The target is a HigA family addiction module antidote protein from Verrucomicrobiota: MRGKKEKLLPLVTPGEILREEFLVPLGITPYRIAKDIHVSATAIRQILAGTRAISPDMALRLGAYLGTTAKFWLNLQSHHDLRKLEREASTRPDITPYAERPKTA

The starting design is an 89-residue minibinder: MKAFEPYFRMIFDILSDGDEDDPEQDKELAIEILENLLKRAKGKLSPKVVKYLKELLKMLKEPDVPFDKDKNLSQFKNVYHEYKEELKR

Predicted starting complex, target first:
């Protein structure tokens, strides 16, 4: 029982990584990065707030600007999205694997 | 010196509450996060913390060892403890 409670820390968003590990230490404002990578400041602020997912296009721009791979940002986003839905698992339908279904089709 | 805290929280999440249905993806992500952390922390974390991070990375990269979340989590807790102690300085 206690081990499961240790496993439930708040999820880290890709925006939190972007803010805390890149923008703040480098002194880069959301306005400046948006201008420098040719996207809207609204898109950056939404990513930082956790309300907009990092698209593949954004991941390429962030990777180029910040010296990471694009895959770094995409993997952070995929992990976050999956974990968020898994924590909401009680509302998801049960799905029977194809291999466990009757052979009638 | 809290700049690296999100990295540690994310590694903890992967090792303690990761997707049991895709352990290879969890391993790949932990490796990517650790490699990015080591790159960003160059000269900013003590040699002891860096050594522990590299040991965890090596454990995750071993080709003949199954991904064992409990074992890796135990090693991570040692790293996190040392990191937290260094923040107090």
């Amino acid at each position: 029982m206690r081990g499961k409670k240790e496993k439930l820390l708040p999820l880290v968003t890709p925006g939190e990584i972007l803010r805390e590990e890149f923008l703040v230490p480098l002194g880069i404002t959301p306005y400046r990065i948006a201008k420098d990578i040719h996207v809207s400041a609204t898109a950056i602020r939404q990513i930082l707030a956790g309300t907009r997912a990092i698209s593949p296009d954004m991941a390429l721009r962030l990777g180029a600007y910040l010296g990471t791979t694009a895959k770094f940002w995409l993997n952070l986003q995929s992990h976050h999205d999956l974990r968020k839905l898994e924590r909401e698992a009680s509302t998801r339908p049960d799905i029977t694997p194809y291999a466990e279904r009757p052979k009638t089709a | 010196m809290k700049a690296f805290e999100p990295y540690f929280r994310m590694i903890f999440d992967i090792l303690s509450d990761g997707d049991e249905d895709d352990p290879e993806q969890d391993k790949e992500l932990a490796i990517e996060i650790l490699e990015n952390l080591l790159k960003r922390a160059k000269g900013k974390l003590s040699p002891k913390v860096v050594k522990y991070l590299k040991e965890l990375l090596k454990m995750l990269k071993e080709p003949d060892v199954p991904f064992d979340k409990d074992k890796n989590l135990s090693q991570f807790k040692n790293v996190y403890h040392e990191y937290k102690e260094e923040l107090k300085r």

The site on the target combines an N-terminal loop (G3 to V12), a helical stretch from E16 to P25, the G67–T69 loop and a helical stretch from K71 to E86. It mixes hydrophobic side chains, such as V12, I17, F72 and L76, with many charged ones. All structures and binding outcomes here are computed, and none is measured. Substitutions are always in the binder and are made on the current lead, initially the starting design.

Problem 1. The starting design has no reliably modelled position on the target, so its contacts are unknown. What do R9→F in helix 1 and N36→R in helix 2 do?

Solution. Predicted binding is weaker, and the starting design stays. The pair removes a positive charge from one helix and adds one to another, but the placement remains uncertain, so no contact explains the result.

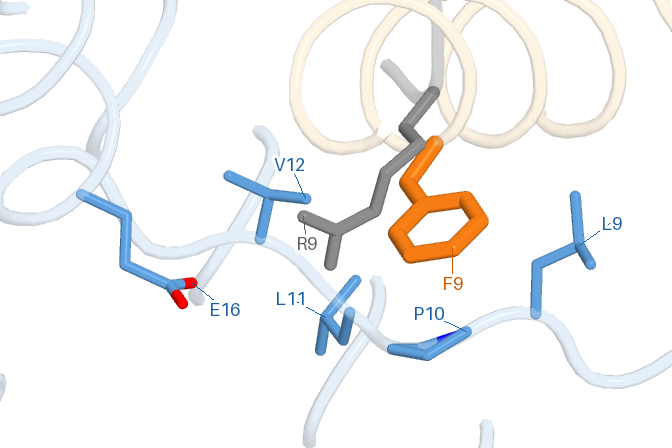
R9→F near target P10, V12 and E16, with the old side chain gray, the new one orange and target residues blue. Only one of the repeated predictions is pictured each time, with dashes for its possible hydrogen bonds; some don't hold up in repeat predictions, and the text doesn't count them.

Problem 2. Still without known contacts, how does the binder respond to L29→T and I33→Y in helix 2?

Solution. The pair is expected to hurt and is dropped. Two aliphatic side chains give way to hydroxyl-bearing ones, with no dependable complex to show why that matters.

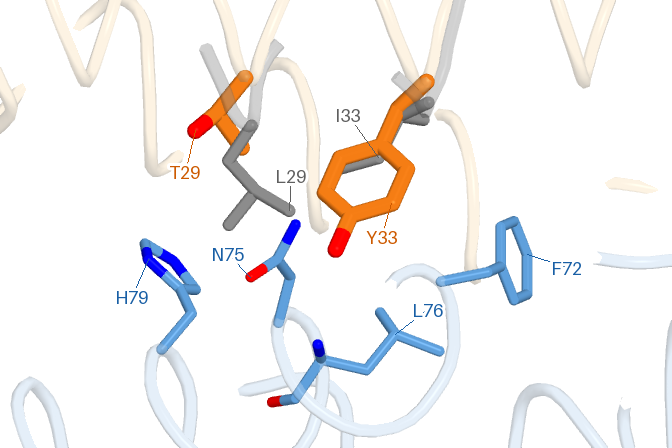
L29→T and I33→Y with target F72, N75, L76 and H79.

Problem 3. M10 in helix 1 likewise has no established partners. What follows from M10→L?

Solution. Predicted binding is far stronger, and this becomes the current lead. The binder now takes a well-defined position, with L10 against target V12, I17 and L76. Leucine is branched and less flexible than methionine, and probably fits this hydrophobic patch more snugly.

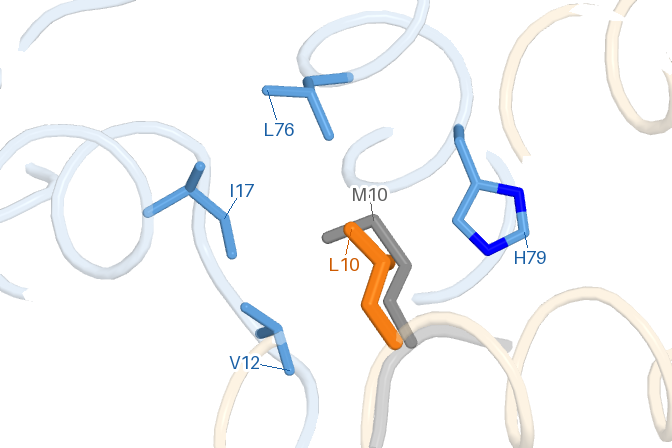
M10→L with target V12, I17, L76 and H79.

Problem 4. Binder R9 hydrogen-bonds to the backbone of target P10 and L11, rests on V12 and pairs with E16. In helix 2, E28 forms a salt bridge with target K71, while E32 hydrogen-bonds to target T69 and lies against F72. What do R9→N, E28→D and E32→A do?

Solution. They are predicted to impair binding severely and are discarded. The binder loses its defined position. All three side chains are shorter and may fail to reach their partners, though their effects cannot be separated.

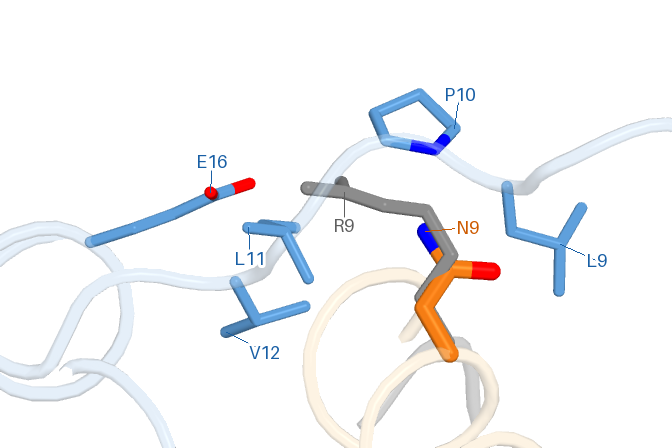
R9→N with target P10, L11, V12 and E16.

Problem 5. Binder loop residue A3 grazes target E20 and E21, Y7 in helix 1 rests on target I17 and E21, and R9 holds target P10–V12 and E16. How do A3→P, Y7→F and R9→K fare?

Solution. Predicted binding is weaker, so none is kept. P3 has no lasting contact, while F7 adds contacts with target F22 and F72. K9 retains only target V12, suggesting that lysine cannot reproduce arginine's hydrogen bonds, although the other substitutions may contribute.

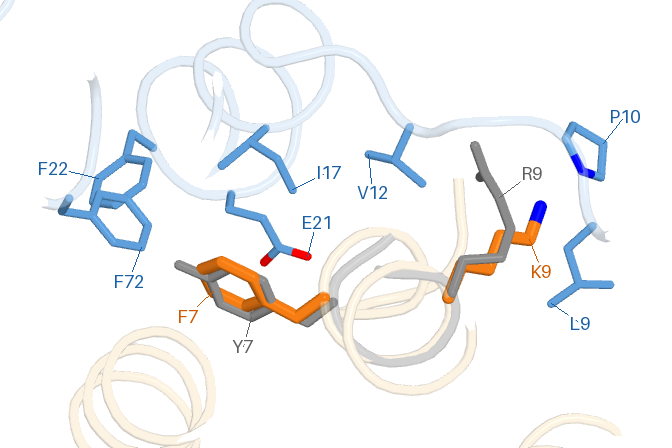
Y7→F and R9→K with target V12, I17, E21, F22 and F72.

Problem 6. Binder loop residue D17 pairs with target R83 but sits near the like-charged target E86. E28 pairs with target K71, and D70 in helix 4 touches target R2. What comes of D17→I, E28→Q and D70→P?

Solution. The set is expected to help, and all three enter the current lead. I17 only brushes target K5 and R83, and Q28 and P70 make no persistent contact. However, binder D13 and S16 gain backbone hydrogen bonds with target R83, and binder P6 meets target E21. Less repulsion near target E86 may let the loop settle.

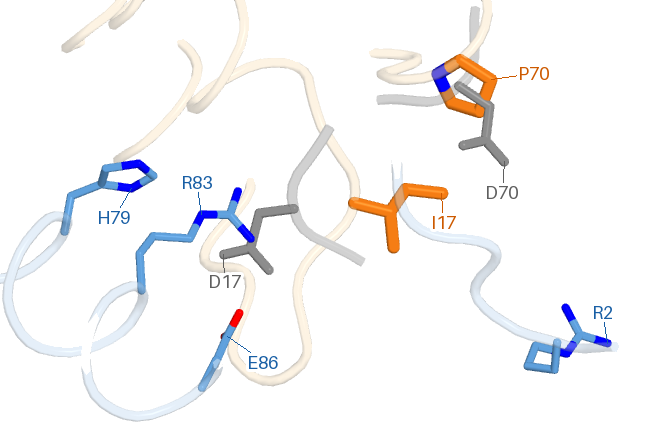
D17→I and D70→P with target R2, H79, R83 and E86.

Problem 7. In helix 1, F12 lies against target E6 and L9, and I14 against target H79. What is the effect of F12→Y and I14→P?

Solution. The pair is predicted to weaken binding greatly and is rejected. No reliable placement remains. Proline lacks the backbone NH used in helical hydrogen bonds and may distort helix 1, but the tyrosine could also matter.

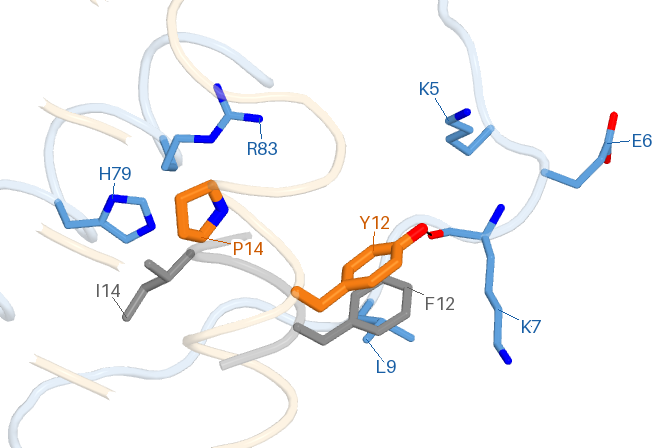
F12→Y and I14→P with target E6, L9, H79 and R83.

Problem 8. Binder Y7 contacts target I17 and E21, loop residue G18 skims target K5, R83 and E86, and Y52 in helix 3 has no regular partner. What do Y7→F, G18→K and Y52→R do?

Solution. Predicted binding is much weaker, and the current lead stands. F7 keeps the tyrosine's contacts, and neither K18 nor R52 engages the target consistently. Binder R9 loses its packing against target P10 and its bond to L11, so the damage may be indirect.

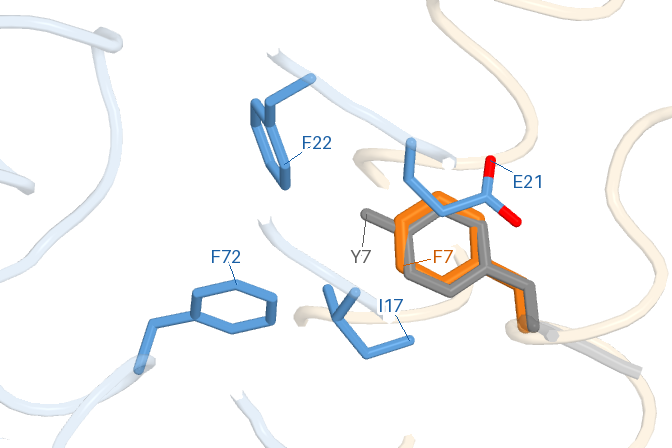
Y7→F with target I17, E21, F22 and F72.

Problem 9. D13 in helix 1 hydrogen-bonds to target H79 and holds target R83 through a salt bridge and a backbone hydrogen bond. How does D13→V fare?

Solution. It is expected to hurt badly and is not kept. The complex is no longer well defined, probably because valine offers neither the charge nor the side-chain acceptors that these partners need.

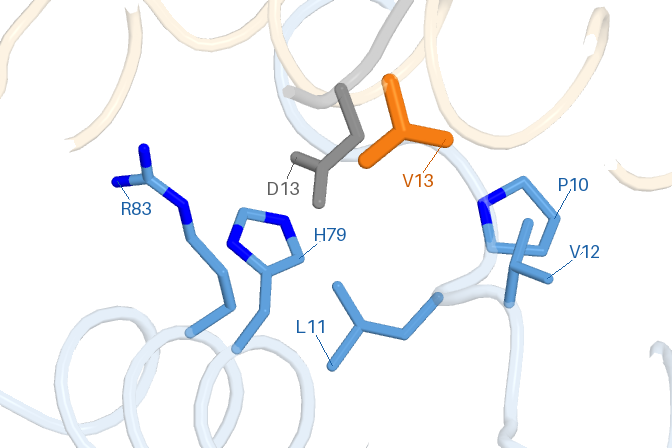
D13→V with target L11, H79 and R83.

Problem 10. Binder R9 links target P10–V12 and E16, while I14 touches target H79. What happens with R9→L and I14→L?

Solution. Predicted binding is far weaker, and both are dropped. The binder cannot be placed with confidence. Leucine cannot make arginine's polar contacts, a plausible cause, though the altered shape at position 14 may add to it.

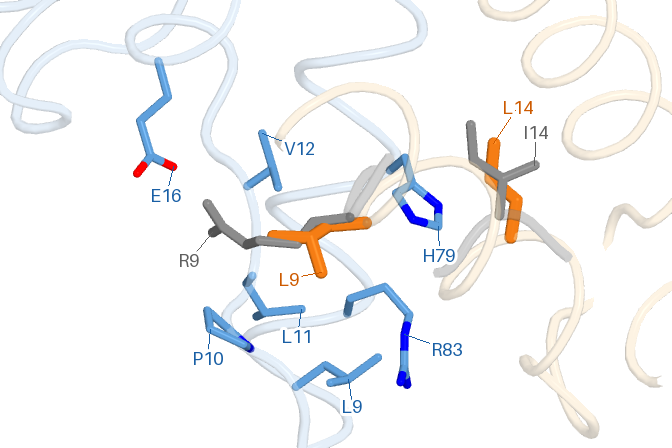
R9→L and I14→L with target P10, V12, E16 and H79.

Problem 11. Binder I14 touches target H79, and binder loop residue E20 has a backbone hydrogen bond with target E86. E32 bonds to both backbone and side chain of target T69 and rests on F72. What do I14→V, E20→F and E32→F do?

Solution. They are predicted to impair binding sharply and are set aside. V14 still meets target H79, F20 lies on target L82 and E86, and F32 keeps target F72. The bonds to target T69 vanish, as does that from binder Q25 to target S78. Hydrophobic contact apparently cannot make up for them.

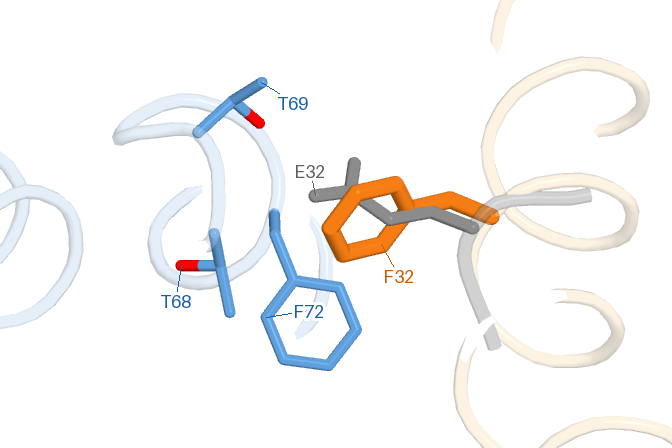
E32→F with target T68, T69 and F72.

Problem 12. With E32 bonded to target T69 and lying on F72, what does E32→Q do alone?

Solution. Predicted binding is much weaker, so E32 stays. Q32 merely brushes target F72 and N75. Glutamine is nearly the same size, which suggests that target T69 needs the carboxylate, whose oxygens can accept bonds from both a backbone NH and a hydroxyl.

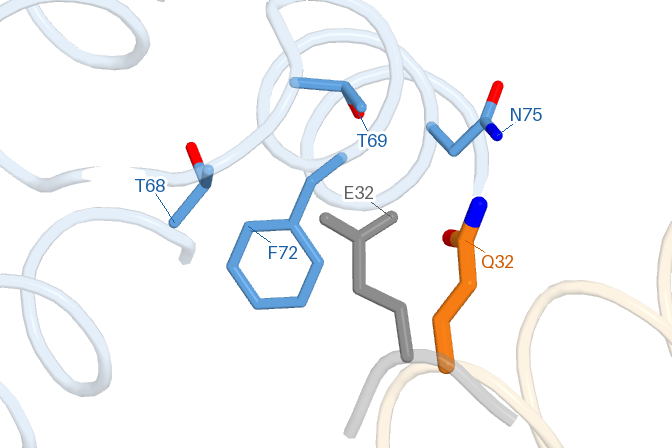
E32→Q with target T68, T69, F72 and N75.

Problem 13. Binder Y7 rests on target I17 and E21, with a backbone hydrogen bond to the latter. What does Y7→F do alone?

Solution. Removing the hydroxyl is expected to hurt, and tyrosine is retained. F7 makes the same contacts, so these do not explain the result. A subtle shift may be responsible, since binder Q25 loses target S78 and binder I33 loses target F72.

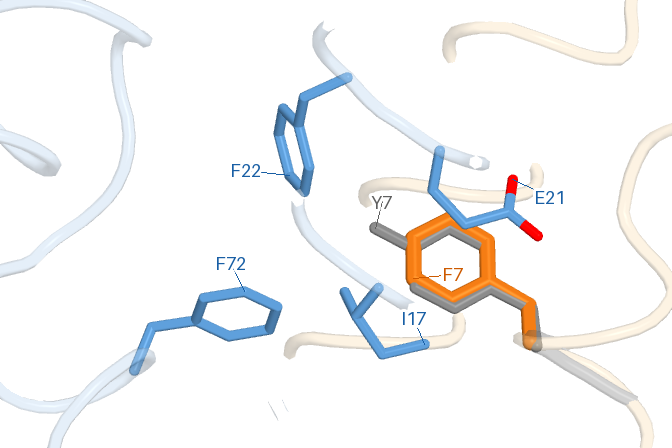
Y7→F with target I17, E21, F22 and F72.

Problem 14. Binder L10 sits on target V12, I17 and L76, loop residue D21 pairs with target R83, and E32 bonds to target T69. How do L10→A, D21→K and E32→A fare?

Solution. Together they are predicted to weaken binding greatly, and none survives. A10 reaches only target V12, K21 has no stable partner, and A32 keeps only target F72. Lost packing, charge pairing and hydrogen bonding could each contribute.

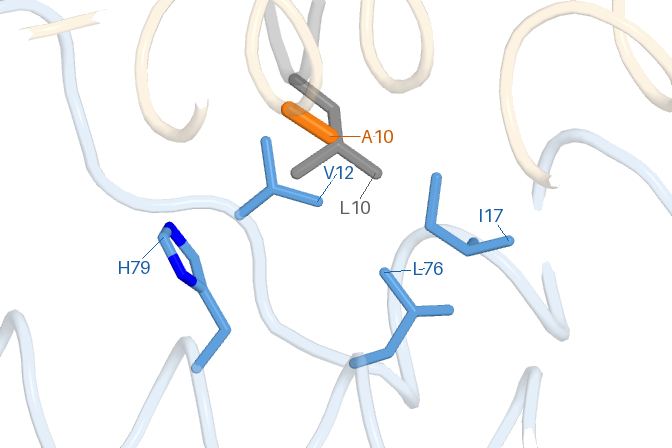
L10→A with target V12, I17, L76 and H79.

Problem 15. In helix 2, Q28 has no lasting contact and I33 lies against target F72. What follows from Q28→E and I33→T?

Solution. The pair is predicted to improve binding and joins the current lead. E28 regains its salt bridge with target K71, while T33 only grazes target F72. Binder L29 now meets target H79, and binder K39 bonds to the backbone of target G67. The restored charge pair may help, or the smaller threonine may let helix 2 sit better.

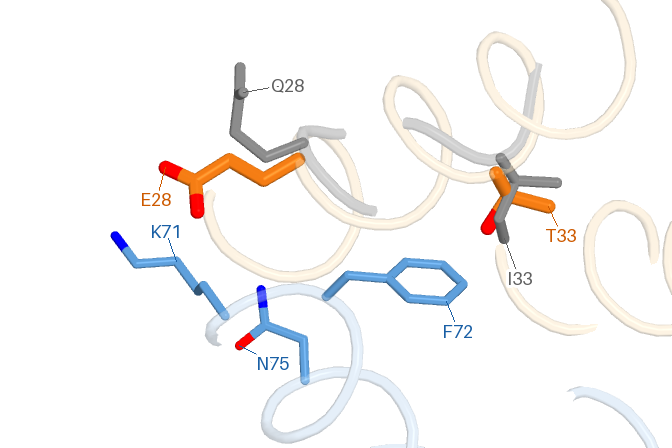
Q28→E and I33→T with target K71, F72 and N75.

Problem 16. Binder loop residue I17 now touches target G3. What does I17→D do?

Solution. Predicted binding is weaker, and isoleucine stays. D17 recovers the salt bridge with target R83 but again approaches target E86, while binder L10 loses target I17 and binder F12 loses target E6. Repulsion and poorer packing seem to outweigh the added bridge.

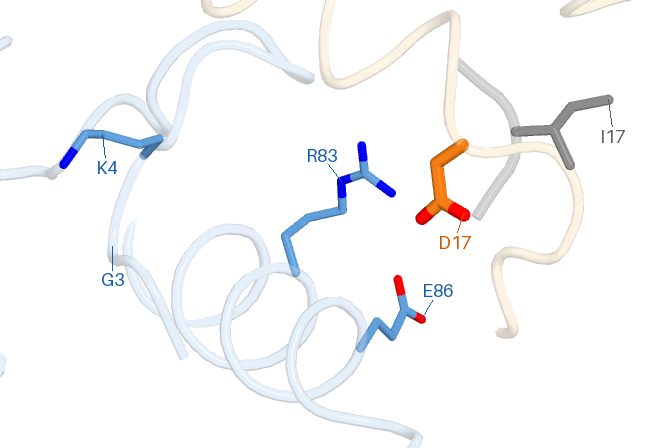
I17→D with target G3, K4, R83 and E86.

Problem 17. Binder D13 still engages target H79 and R83. How does D13→V fare with E28 and T33 in place?

Solution. Again it is predicted to impair binding severely and is rejected. The placement becomes uncertain, suggesting that the new helix 2 contacts cannot compensate for this aspartate.

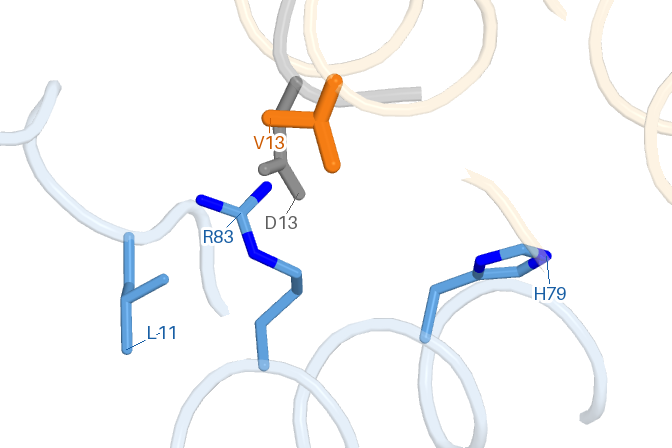
D13→V with target L11, H79 and R83.

Problem 18. Binder G18 lightly touches target R83 and E86. What is the effect of G18→K alone?

Solution. It is expected to hurt, so glycine remains. K18 finds no consistent partner, and binder Y7, L10 and F12 each lose part of their contact. The loop may need glycine's backbone freedom to keep helix 1 seated.

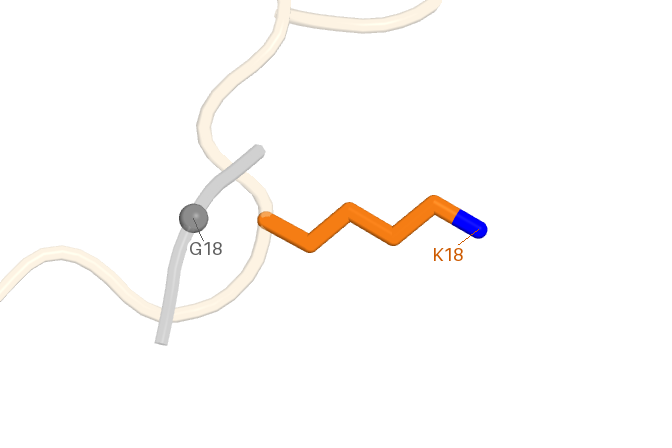
G18→K, with the old binder overlaid on the new pose and no target residue near enough to draw.

Problem 19. P6 in helix 1 rests on target E16, E20 and E21. What does P6→A do?

Solution. Predicted binding is essentially unchanged, and the current lead keeps proline. A6 touches target E21 and makes a backbone hydrogen bond with it, which perhaps offsets the lost packing.

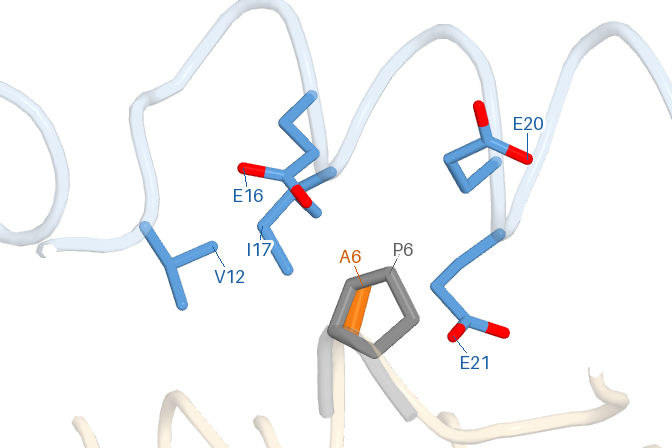
P6→A with target E16, I17, E20 and E21.

The best design overall comes from trial 15. It carries M10→L, D17→I, I33→T and D70→P, and its predicted binding is far stronger than the starting design's: MKAFEPYFRLIFDILSIGDEDDPEQDKELAIETLENLLKRAKGKLSPKVVKYLKELLKMLKEPDVPFDKPKNLSQFKNVYHEYKEELKR

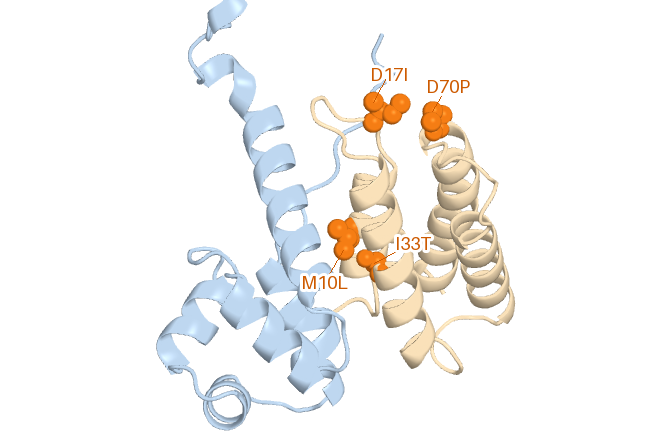
The final complex, with the target pale blue, the binder pale orange and side chains that differ from the start as orange spheres.

The predictions favor a binder with a hydrophobic center surrounded by well-matched polar groups. On helix 1, they favor leucine at 10 for target V12, I17 and L76, aspartate at 13 for target H79 and R83, and tyrosine over phenylalanine at 7. Arginine at 9 appears to suit the target's P10–L11 backbone and E16, although it is never changed alone. On helix 2, they favor glutamate at 32 for target T69. Leucine at 29 against target F72 and L76, and glutamate at 28 opposite target K71, have support only from contacts and combined substitutions.

In the connecting loop, the predictions prefer isoleucine to aspartate at 17 and glycine to lysine at 18, while position 6 in helix 1 tolerates alanine. They argue against removing the carboxylates at 13 and 32, even for a similar amide at 32, and, less directly, against shrinking residue 10 or placing proline at 14.